Biochemist: How does an antibody grip a surface where small hydrophobic patches lie among amides, charges and exposed backbone, all of which water already satisfies? The target is a bacterial PIN domain-containing protein.

Target: MNILLDTHVFIWSTGNPQRLSQKVTDLLTDTSNTWMLSIASVWEMQIKLQLGKLNLNSKLPDLIENQQRVNNLQILPVELTHIYALNNLPSHHKDPFDRLLIVQAIVEQIQLASIDEIFDNYPIQRLW

Starting antibody Fv: VH: EVQLVQSGAEVKKPGSSVKVSCKASGGSFSDAITSWVRQAPGQGLEWMGGILPAFGLINYAQKFQGRVTITADESTSTAYMELSSLRSEDTAVYYCARFAVSENGEVTISWGQGTLVTVSS VL: NFMLTQPHSVSESPGKTVTISCTRSSGNILGLEIYWYQQRPGSAPTTVIYRDDKRASGVPDRFSGSIDSSSNSASLTISGLKTEDEADYYCQSTVDGLISLVFGGGTKLTVL

A model of the two together, with the target as the first chain:
């Protein structure tokens, strides 16, 4: 199955896997599952790195390329259909990156790995 | 509380089509998933397809792909399921079910009363 | 593609505990959300458990749901069995998003 990772789950899976739930750990180590990361999450990480609000053990391009090689990480692009679907999303979240991630999960019918219980307020399946 | 009221029982000939309606009262219609599930006599529940109107999403079970059409009319809060090229093995009770996620993360699942469709020559 | 397999029937005496299993044929049960429905003869199904282990409104706390990753299965447990619990029970999953569903074959519970 395809598993969409939020930014925290992605970072933890690459450097601090003990911070993942047992359920997410089991699902991500199962090689029949595909890791997906939104391009919007990569953009969020780039912003936070430039602002000094995020520290990574390696440069972001090297981290992404390594995960594509080692875990077959797939980058999920943002499409116009995702952008326009934001009009139909209830206003439970304020974070524009989270809102885009939710819409991508709905439109693409992908399960989302995240510790954040607020995602349970949308018509998506949260893995944690 | 949301109530689902389905159209009445139908008797159909082989090769014809049937269209069953499911009207929701209470709650938001477009933000909820309406699923269609049938049950042949003495058999279990079988998923046919579902619709999420707010996002324009429709999925069908592979067994029914090409014979089933699911639509929704948001102005009347009514979902429809049409099954074509009917056979005797399509004799069943057809249910609609509504899956809704509340603001508190609760999932409310409501079932219609069922619609008996009998296919006989 | 996967199936959810349930026992065809289970029986137990009033006051006892019964467990109805729901086993995923391929792939990991942890990737699914499991729902449980009760259906009495001639009636529409009613919801007992949603999202693995949460009771629907009005369902007594003697009904509980659980997931066992080691057996790749979900379970519905009914303690303190009453004669009114005699019904058919179905497990159901959501699959790759929220719209596509898979139902188990159903289990007839007899309370002797």
């Amino acid at each position: 199955m395809n598993i969409l990772l939020d930014t925290h789950v992605f970072i933890w899976s690459t450097g601090n896997p003990q911070r993942l739930s047992q359920k997410v750990t089991d699902l991500l180590t199962d090689t029949s599952n595909t890791w997906m990361l939104s391009i919007a999450s990569v953009w969020e990480m780039q912003i936070k790195l430039q602002l000094g609000k995020l520290n990574l053990n390696s440069k972001l391009p090297d981290l992404i390329e390594n995960q594509q090689r080692v875990n077959n990480l797939q980058i999920l692009p943002v499409e116009l259909t995702h952008i326009y679907a934001l009009n139909n999303l209830p206003s439970h979240h304020k974070d524009p990156f989270d809102r885009l991630l939710i819409v991508q999960a709905i439109v693409e019918q992908i399960q989302l790995a995240s510790i954040d219980e607020i995602f349970d307020n949308y018509p998506i399946q949260r893995l944690w | 509380e949301v109530q689902l009221v389905q159209s009445g029982a139908e008797v159909k000939k082989p090769g014809s089509s049937v269209k069953v309606s499911c009207k929701a009262s209470g709650g938001s219609f477009s933000d909820a998933i309406t699923s269609w599930v049938r049950q042949a006599p003495g058999q279990g529940l079988e998923w046919m397809g579902g619709i999420l109107p707010a996002f324009g999403l429709i999925n069908y079970a592979q067994k029914f792909q090409g014979r089933v059409t699911i639509t929704a009319d948001e102005s009347t809060s009514t979902a429809y399921m049409e099954l074509s090229s009917l056979r005797s093995e399509d004799t069943a009770v057809y249910y609609c079910a509504r899956f809704a996620v509340s603001e508190n993360g609760e999932v409310t699942i409501s079932w219609g009363q069922g619609t008996l469709v009998t296919v006989s020559s | 593609n996967f199936m959810l397999t349930q026992p065809h029937s289970v029986s137990e005496s009033p006051g006892k505990t019964v467990t109805i299993s729901c086993t995923r044929s391929s792939g990991n049960i942890l990737g699914l959300e499991i729902y449980w429905y009760q259906q009495r003869p001639g009636s529409a199904p009613t919801t007992v458990i949603y999202r693995d282990d949460k009771r629907a409104s009005g369902v007594p706390d003697r009904f509980s749901g659980s997931i066992d990753s080691s057996s790749n299965s979900a379970s519905l447990t009914i303690s303190g069995l009453k004669t009114e619990d005699e019904a058919d029970y179905y497990c159901q999953s959501t699959v790759d998003g929220l719209i596509s569903l898979v139902f188990g074959g159903g289990t007839k519970l007899t309370v002797l």

Structural biologist: It has to cover the patches while replacing the hydrogen bonds of any water it displaces. Every structure and change in binding here is computed rather than measured. Numbering is sequential along each chain; HC and LC mark the antibody's heavy and light chains, and unprefixed residues belong to the target.

Biochemist: Where does the LC G31S variant land relative to the starting design?

Structural biologist: Below it, by prediction. In CDR-L1, serine keeps glycine's backbone hydrogen bonds to target Gln111 and Gln125 and adds contact with Met1, but LC Ile99 leaves Gln109. The hydroxyl may be awkward to accommodate here.

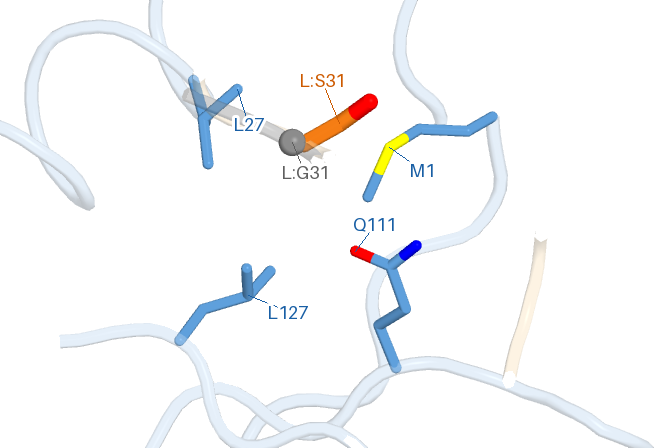
LC G31S, with the old residue gray, the new one orange, and target Met1, Leu27, Gln111 and Leu127 blue. Only one of the repeated predictions is pictured each time, with dashes for its possible hydrogen bonds; the description keeps to bonds found in a majority of the models.

Biochemist: Following HC T34Y + HC L57K + HC T108S + LC D96V, how does binding compare?

Structural biologist: It is predicted to be worse. HC Lys57 trades leucine's packing on Ile106 for contacts with Val107 and Gln109, including a hydrogen bond to the Val107 backbone. LC Val96 rests against Gln109, while the other two positions make no steady contact. Losing hydrophobic cover may hurt, but no mutation is isolated.

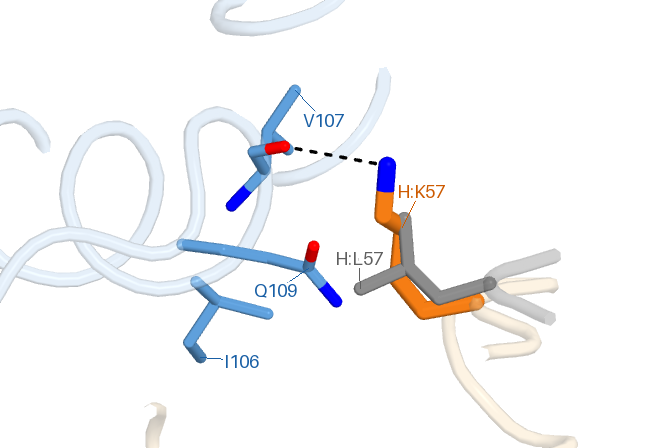
HC L57K beside target Ile106, Val107 and Gln109.

Biochemist: Is HC A54G + LC G31A deleterious?

Structural biologist: No, it is modelled as neutral. HC Gly54 retains the backbone bond to Asn88, and LC Ala31 retains those to Gln111 and Gln125 while reaching Met1. Serine makes those same contacts, so they alone don't explain the different outcomes.

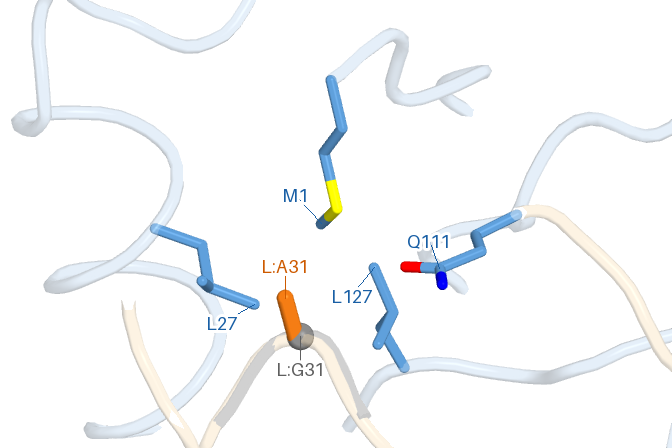
LC G31A among target Met1, Leu27, Gln111 and Leu127.

Biochemist: Your verdict on HC F55H + HC S102N + LC R51Y + LC G97N: help, hindrance or neither?

Structural biologist: A large predicted hindrance, with no reliable placement of the antibody. Beforehand, HC Phe55 covers Ala85, Asn88 and Ile106, and LC Arg51 bonds to the Asp120 backbone; the other two only graze the target. Disturbing the first two is a plausible, unproven cause.

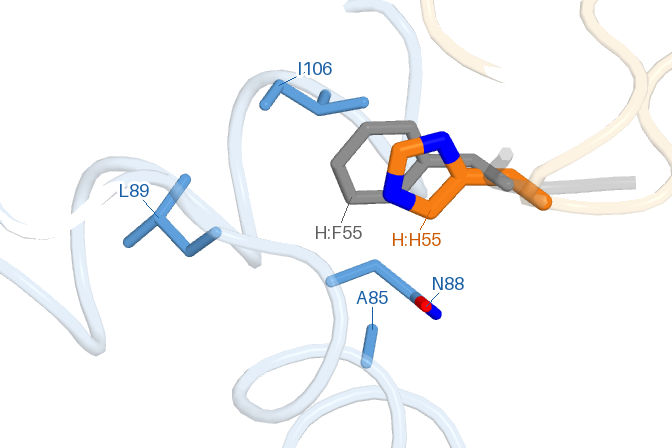
HC F55H laid onto the earlier design's pose, near target Ala85, Asn88, Leu89 and Ile106.

Biochemist: Up, down or flat: binding after HC V101I?

Structural biologist: Flat, in the model. This CDR-H3 residue stays against Asn121 and exchanges Tyr122 for Pro123. The extra carbon seems to shift the packing without improving it.

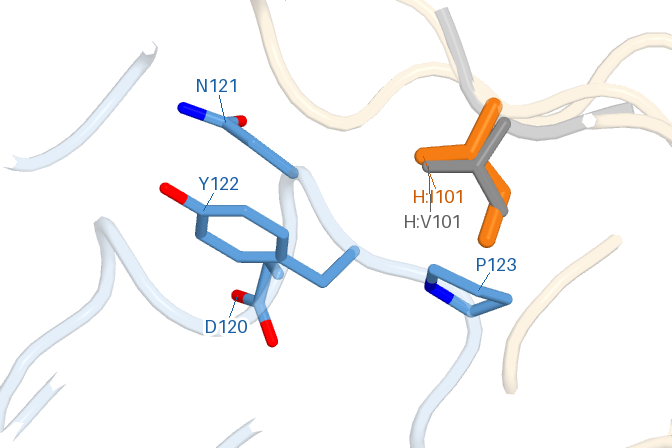
HC V101I with target Asp120, Asn121, Tyr122 and Pro123.

Biochemist: Where does LC D96E land?

Structural biologist: On par in predicted binding, so the start remains the running best. Either acid in this CDR-L3 position only brushes Gln109 and Gln111, and lengthening it finds no firm partner.

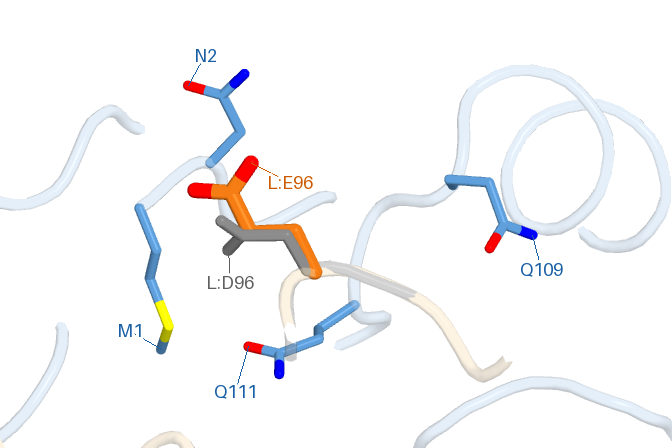
LC D96E near target Met1, Asn2, Gln109 and Gln111.

Biochemist: Following HC E103S + LC L30Y, how does the antibody compare?

Structural biologist: It is predicted to bind better and becomes the running best. HC Ser103 gives up glutamate's contact with His92 but keeps the backbone bond to Asn121. LC Tyr30 lies, like leucine, against Lys23, Asp26 and Leu27. Its ring may cover that helix better, or removing the acid may ease desolvation; the two effects aren't separated.

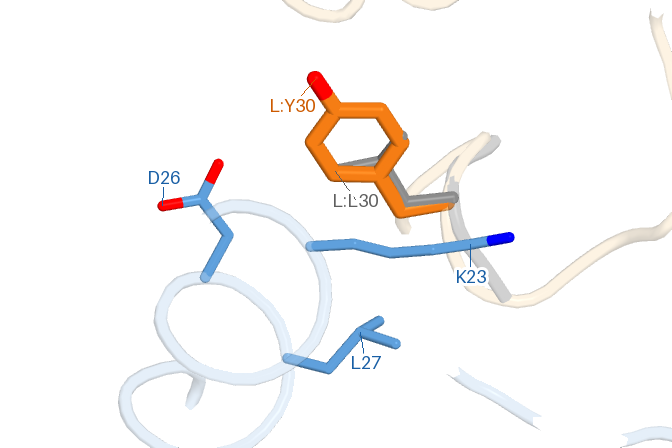
LC L30Y against target Lys23, Asp26 and Leu27.

Biochemist: Is HC G105N deleterious?

Structural biologist: Yes, the prediction says so. Asparagine preserves the backbone bond to Asn121 and adds contact with Asp120, but HC Phe55 loses Leu89 and HC Asn59 loses its bond to Gln109. Glycine may let CDR-H3 fit without disturbing its neighbours.

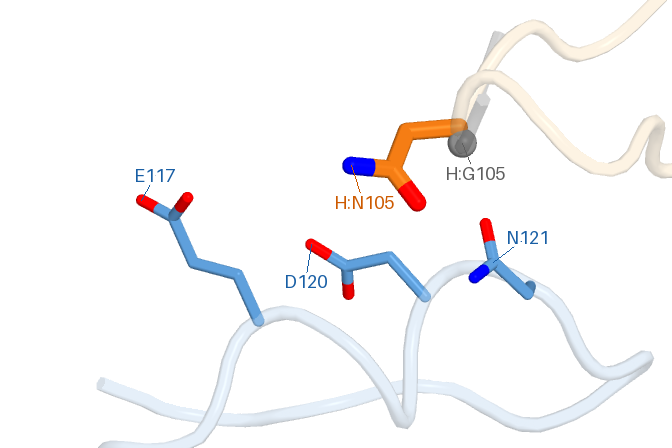
HC G105N near target Glu117, Asp120 and Asn121.

Biochemist: Is HC N59L + LC E33S + LC R51I + LC I99H a help, a hindrance or neither?

Structural biologist: A major computed hindrance, leaving no trustworthy pose. Leucine cannot reproduce the hydrogen bond from HC Asn59 to Gln109, and serine shortens LC Glu33, which lies against Gln125. LC Arg51 and LC Ile99 make only glancing contacts in the running best. Which change matters most is unresolved.

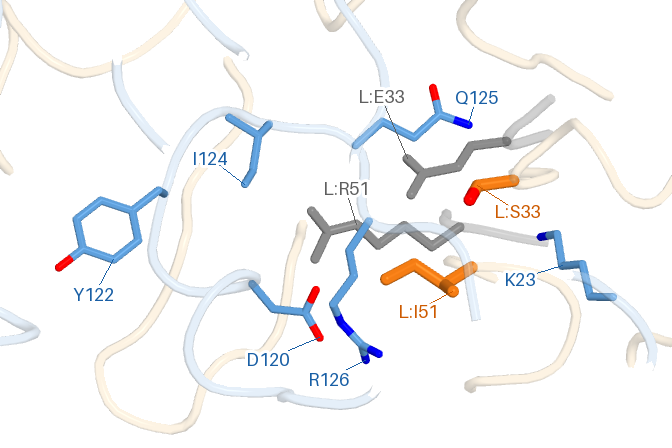
LC R51I + LC E33S with target Lys23, Asp120, Tyr122, Ile124, Gln125 and Arg126.

Biochemist: Up, down or flat after LC D96G?

Structural biologist: Predicted binding is up, and this mutation carries forward. Aspartate's contact with Gln109 gives way to a backbone-to-backbone hydrogen bond with Gln111. LC Ile99 also regains Gln109, and HC Val101 reaches Pro123, although HC Leu52 and HC Asn59 lose contacts. Glycine probably lets CDR-L3 bring its main chain closer.

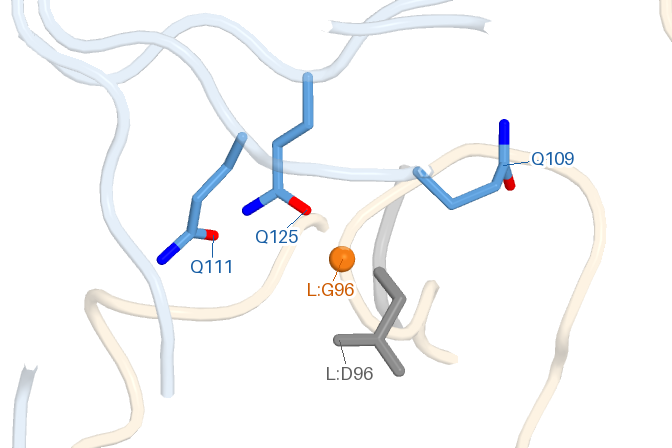
LC D96G beside target Gln109, Gln111 and Gln125.

Biochemist: Where does LC Y30K + LC E33H land against that running best?

Structural biologist: Below it, as modelled. LC Lys30 forms a salt bridge with Asp26 but abandons Leu27. LC His33 keeps the Gln125 contact and bonds to the Arg126 backbone. Meanwhile, LC Asp52 loses its salt bridge with Lys23. The new polar contacts may not repay those losses.

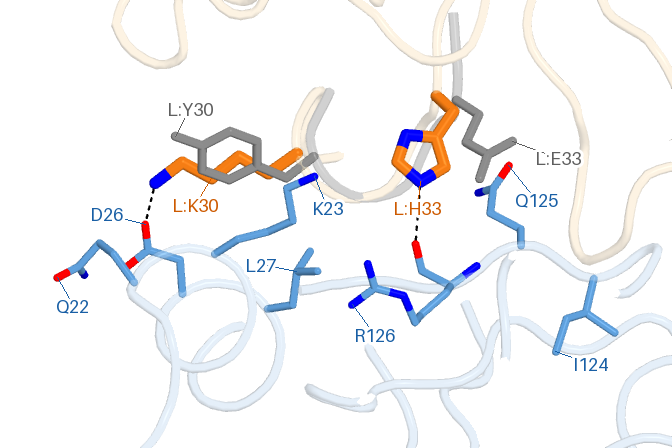
LC Y30K + LC E33H near target Lys23, Asp26, Leu27, Gln125 and Arg126.

Biochemist: Following HC F55Y + HC F99L + HC N104D + HC E106K, how does binding compare?

Structural biologist: It is expected to be better, and all four join the running best. In CDR-H2, HC Tyr55 preserves the ring's packing on Ala85, Asn88 and Ile106 and adds a hydrogen bond to the Asn88 backbone. HC Asp104 skims Asn121 as asparagine does, and the other two positions lack steady contact. LC Gly97 and LC Leu98 gain backbone bonds to Gln109. Tyrosine offers the most visible explanation, but it is never tested alone.

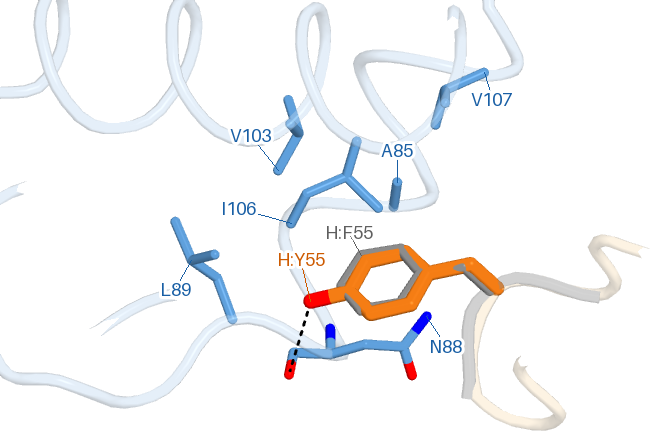
HC F55Y among target Ala85, Asn88, Leu89, Val103, Ile106 and Val107.

Biochemist: Is HC S102K deleterious?

Structural biologist: No, it is predicted to be neutral, and serine stays. Both residues scarcely reach Asn121, so the added charge apparently has little to act on.

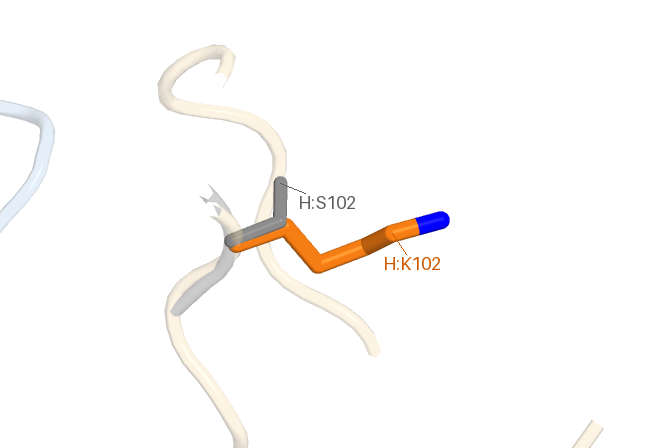
HC S102K, with no target residue close enough to be drawn.

Biochemist: Your verdict on HC D104T + LC Y30K + LC L32W + LC G97H?

Structural biologist: A large hindrance, by prediction. HC Thr104 remains peripheral, LC Lys30 again exchanges Leu27 packing for an Asp26 salt bridge, and LC Trp32 gains contact with Met1 and Gln111. LC His97 bonds to Gln109, but glycine's main-chain pairing disappears, along with the backbone bonds from LC Gly96 and LC Leu98. Added bulk may be unseating CDR-L3.

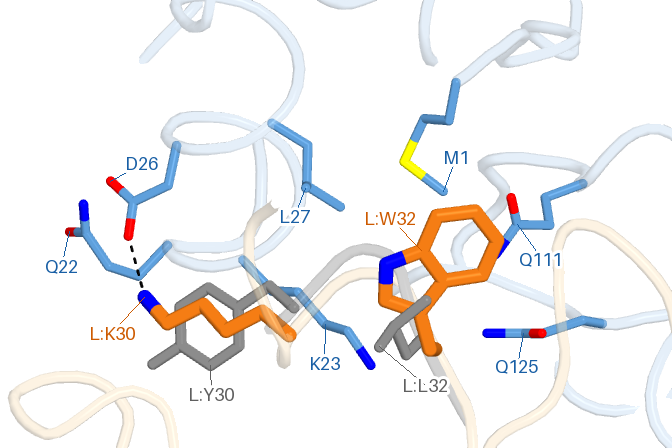
LC Y30K + LC L32W with target Met1, Lys23, Asp26, Leu27, Gln111 and Gln125.

Biochemist: Up, down or flat after HC L57K + HC S103T + LC T94N + LC I99Q?

Structural biologist: Down, in the model. HC Lys57 again leaves Ile106 and bonds to the Val107 backbone. HC Thr103 touches His92 but loses the Asn121 bond, and LC Asn94 loses threonine's bond to Gln125. LC Gln99 bonds to Gln109 and the Ile106 backbone, yet LC Gly96 and LC Gly97 lose their main-chain pairing. Together, the losses seem to outweigh the gains.

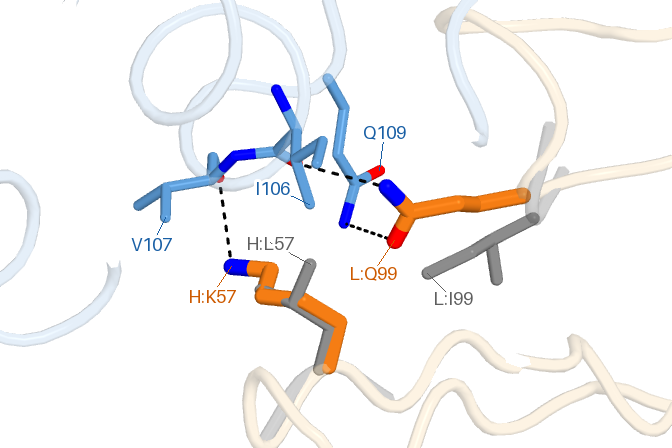
HC L57K + LC I99Q beside target Ile106, Val107 and Gln109.

Biochemist: Which design is best overall?

Structural biologist: The one carrying HC F55Y + HC F99L + HC E103S + HC N104D + HC E106K + LC L30Y + LC D96G. It is predicted to bind far better than the start, with a confidently modelled interface.

Its sequence: VH: EVQLVQSGAEVKKPGSSVKVSCKASGGSFSDAITSWVRQAPGQGLEWMGGILPAYGLINYAQKFQGRVTITADESTSTAYMELSSLRSEDTAVYYCARLAVSSDGKVTISWGQGTLVTVSS VL: NFMLTQPHSVSESPGKTVTISCTRSSGNIYGLEIYWYQQRPGSAPTTVIYRDDKRASGVPDRFSGSIDSSSNSASLTISGLKTEDEADYYCQSTVGGLISLVFGGGTKLTVL

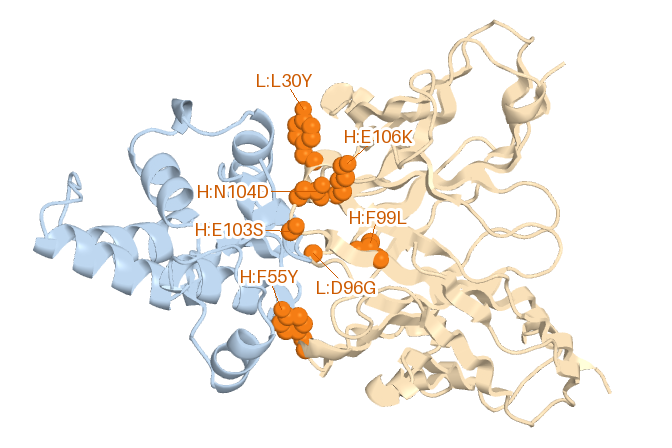
The final complex, with the target pale blue, the antibody pale orange, and side chains that differ from the start as orange spheres.

Biochemist: What does this target want from a binder?

Structural biologist: The predictions favor aromatic or aliphatic cover on its patches: HC Tyr55 and HC Leu57 around Ile106, LC Tyr30 over Leu27, and HC Val101 and LC Leu98 around Pro123. Both tyrosines arrive with other mutations, so their individual value is inferred.

They also favor small residues where the backbone makes the bonds: LC Gly96 and LC Gly97 at Gln111 and Gln109, LC Gly31 at Gln125, and HC Ser103 and HC Gly105 at Asn121. Polar side chains complete the interface, with LC Thr94 meeting Gln125, LC Asp52 meeting Lys23, and LC Arg51 reaching the backbone of Asp120 and Ile124.

The predictions disfavor LC Ser31 and HC Asn105 individually. Less directly, they argue against lysine replacing HC Leu57 or LC Tyr30, and against bulk replacing LC Gly97. Here, an added salt bridge or hydrogen bond looks most useful when the existing packing and backbone pairing survive.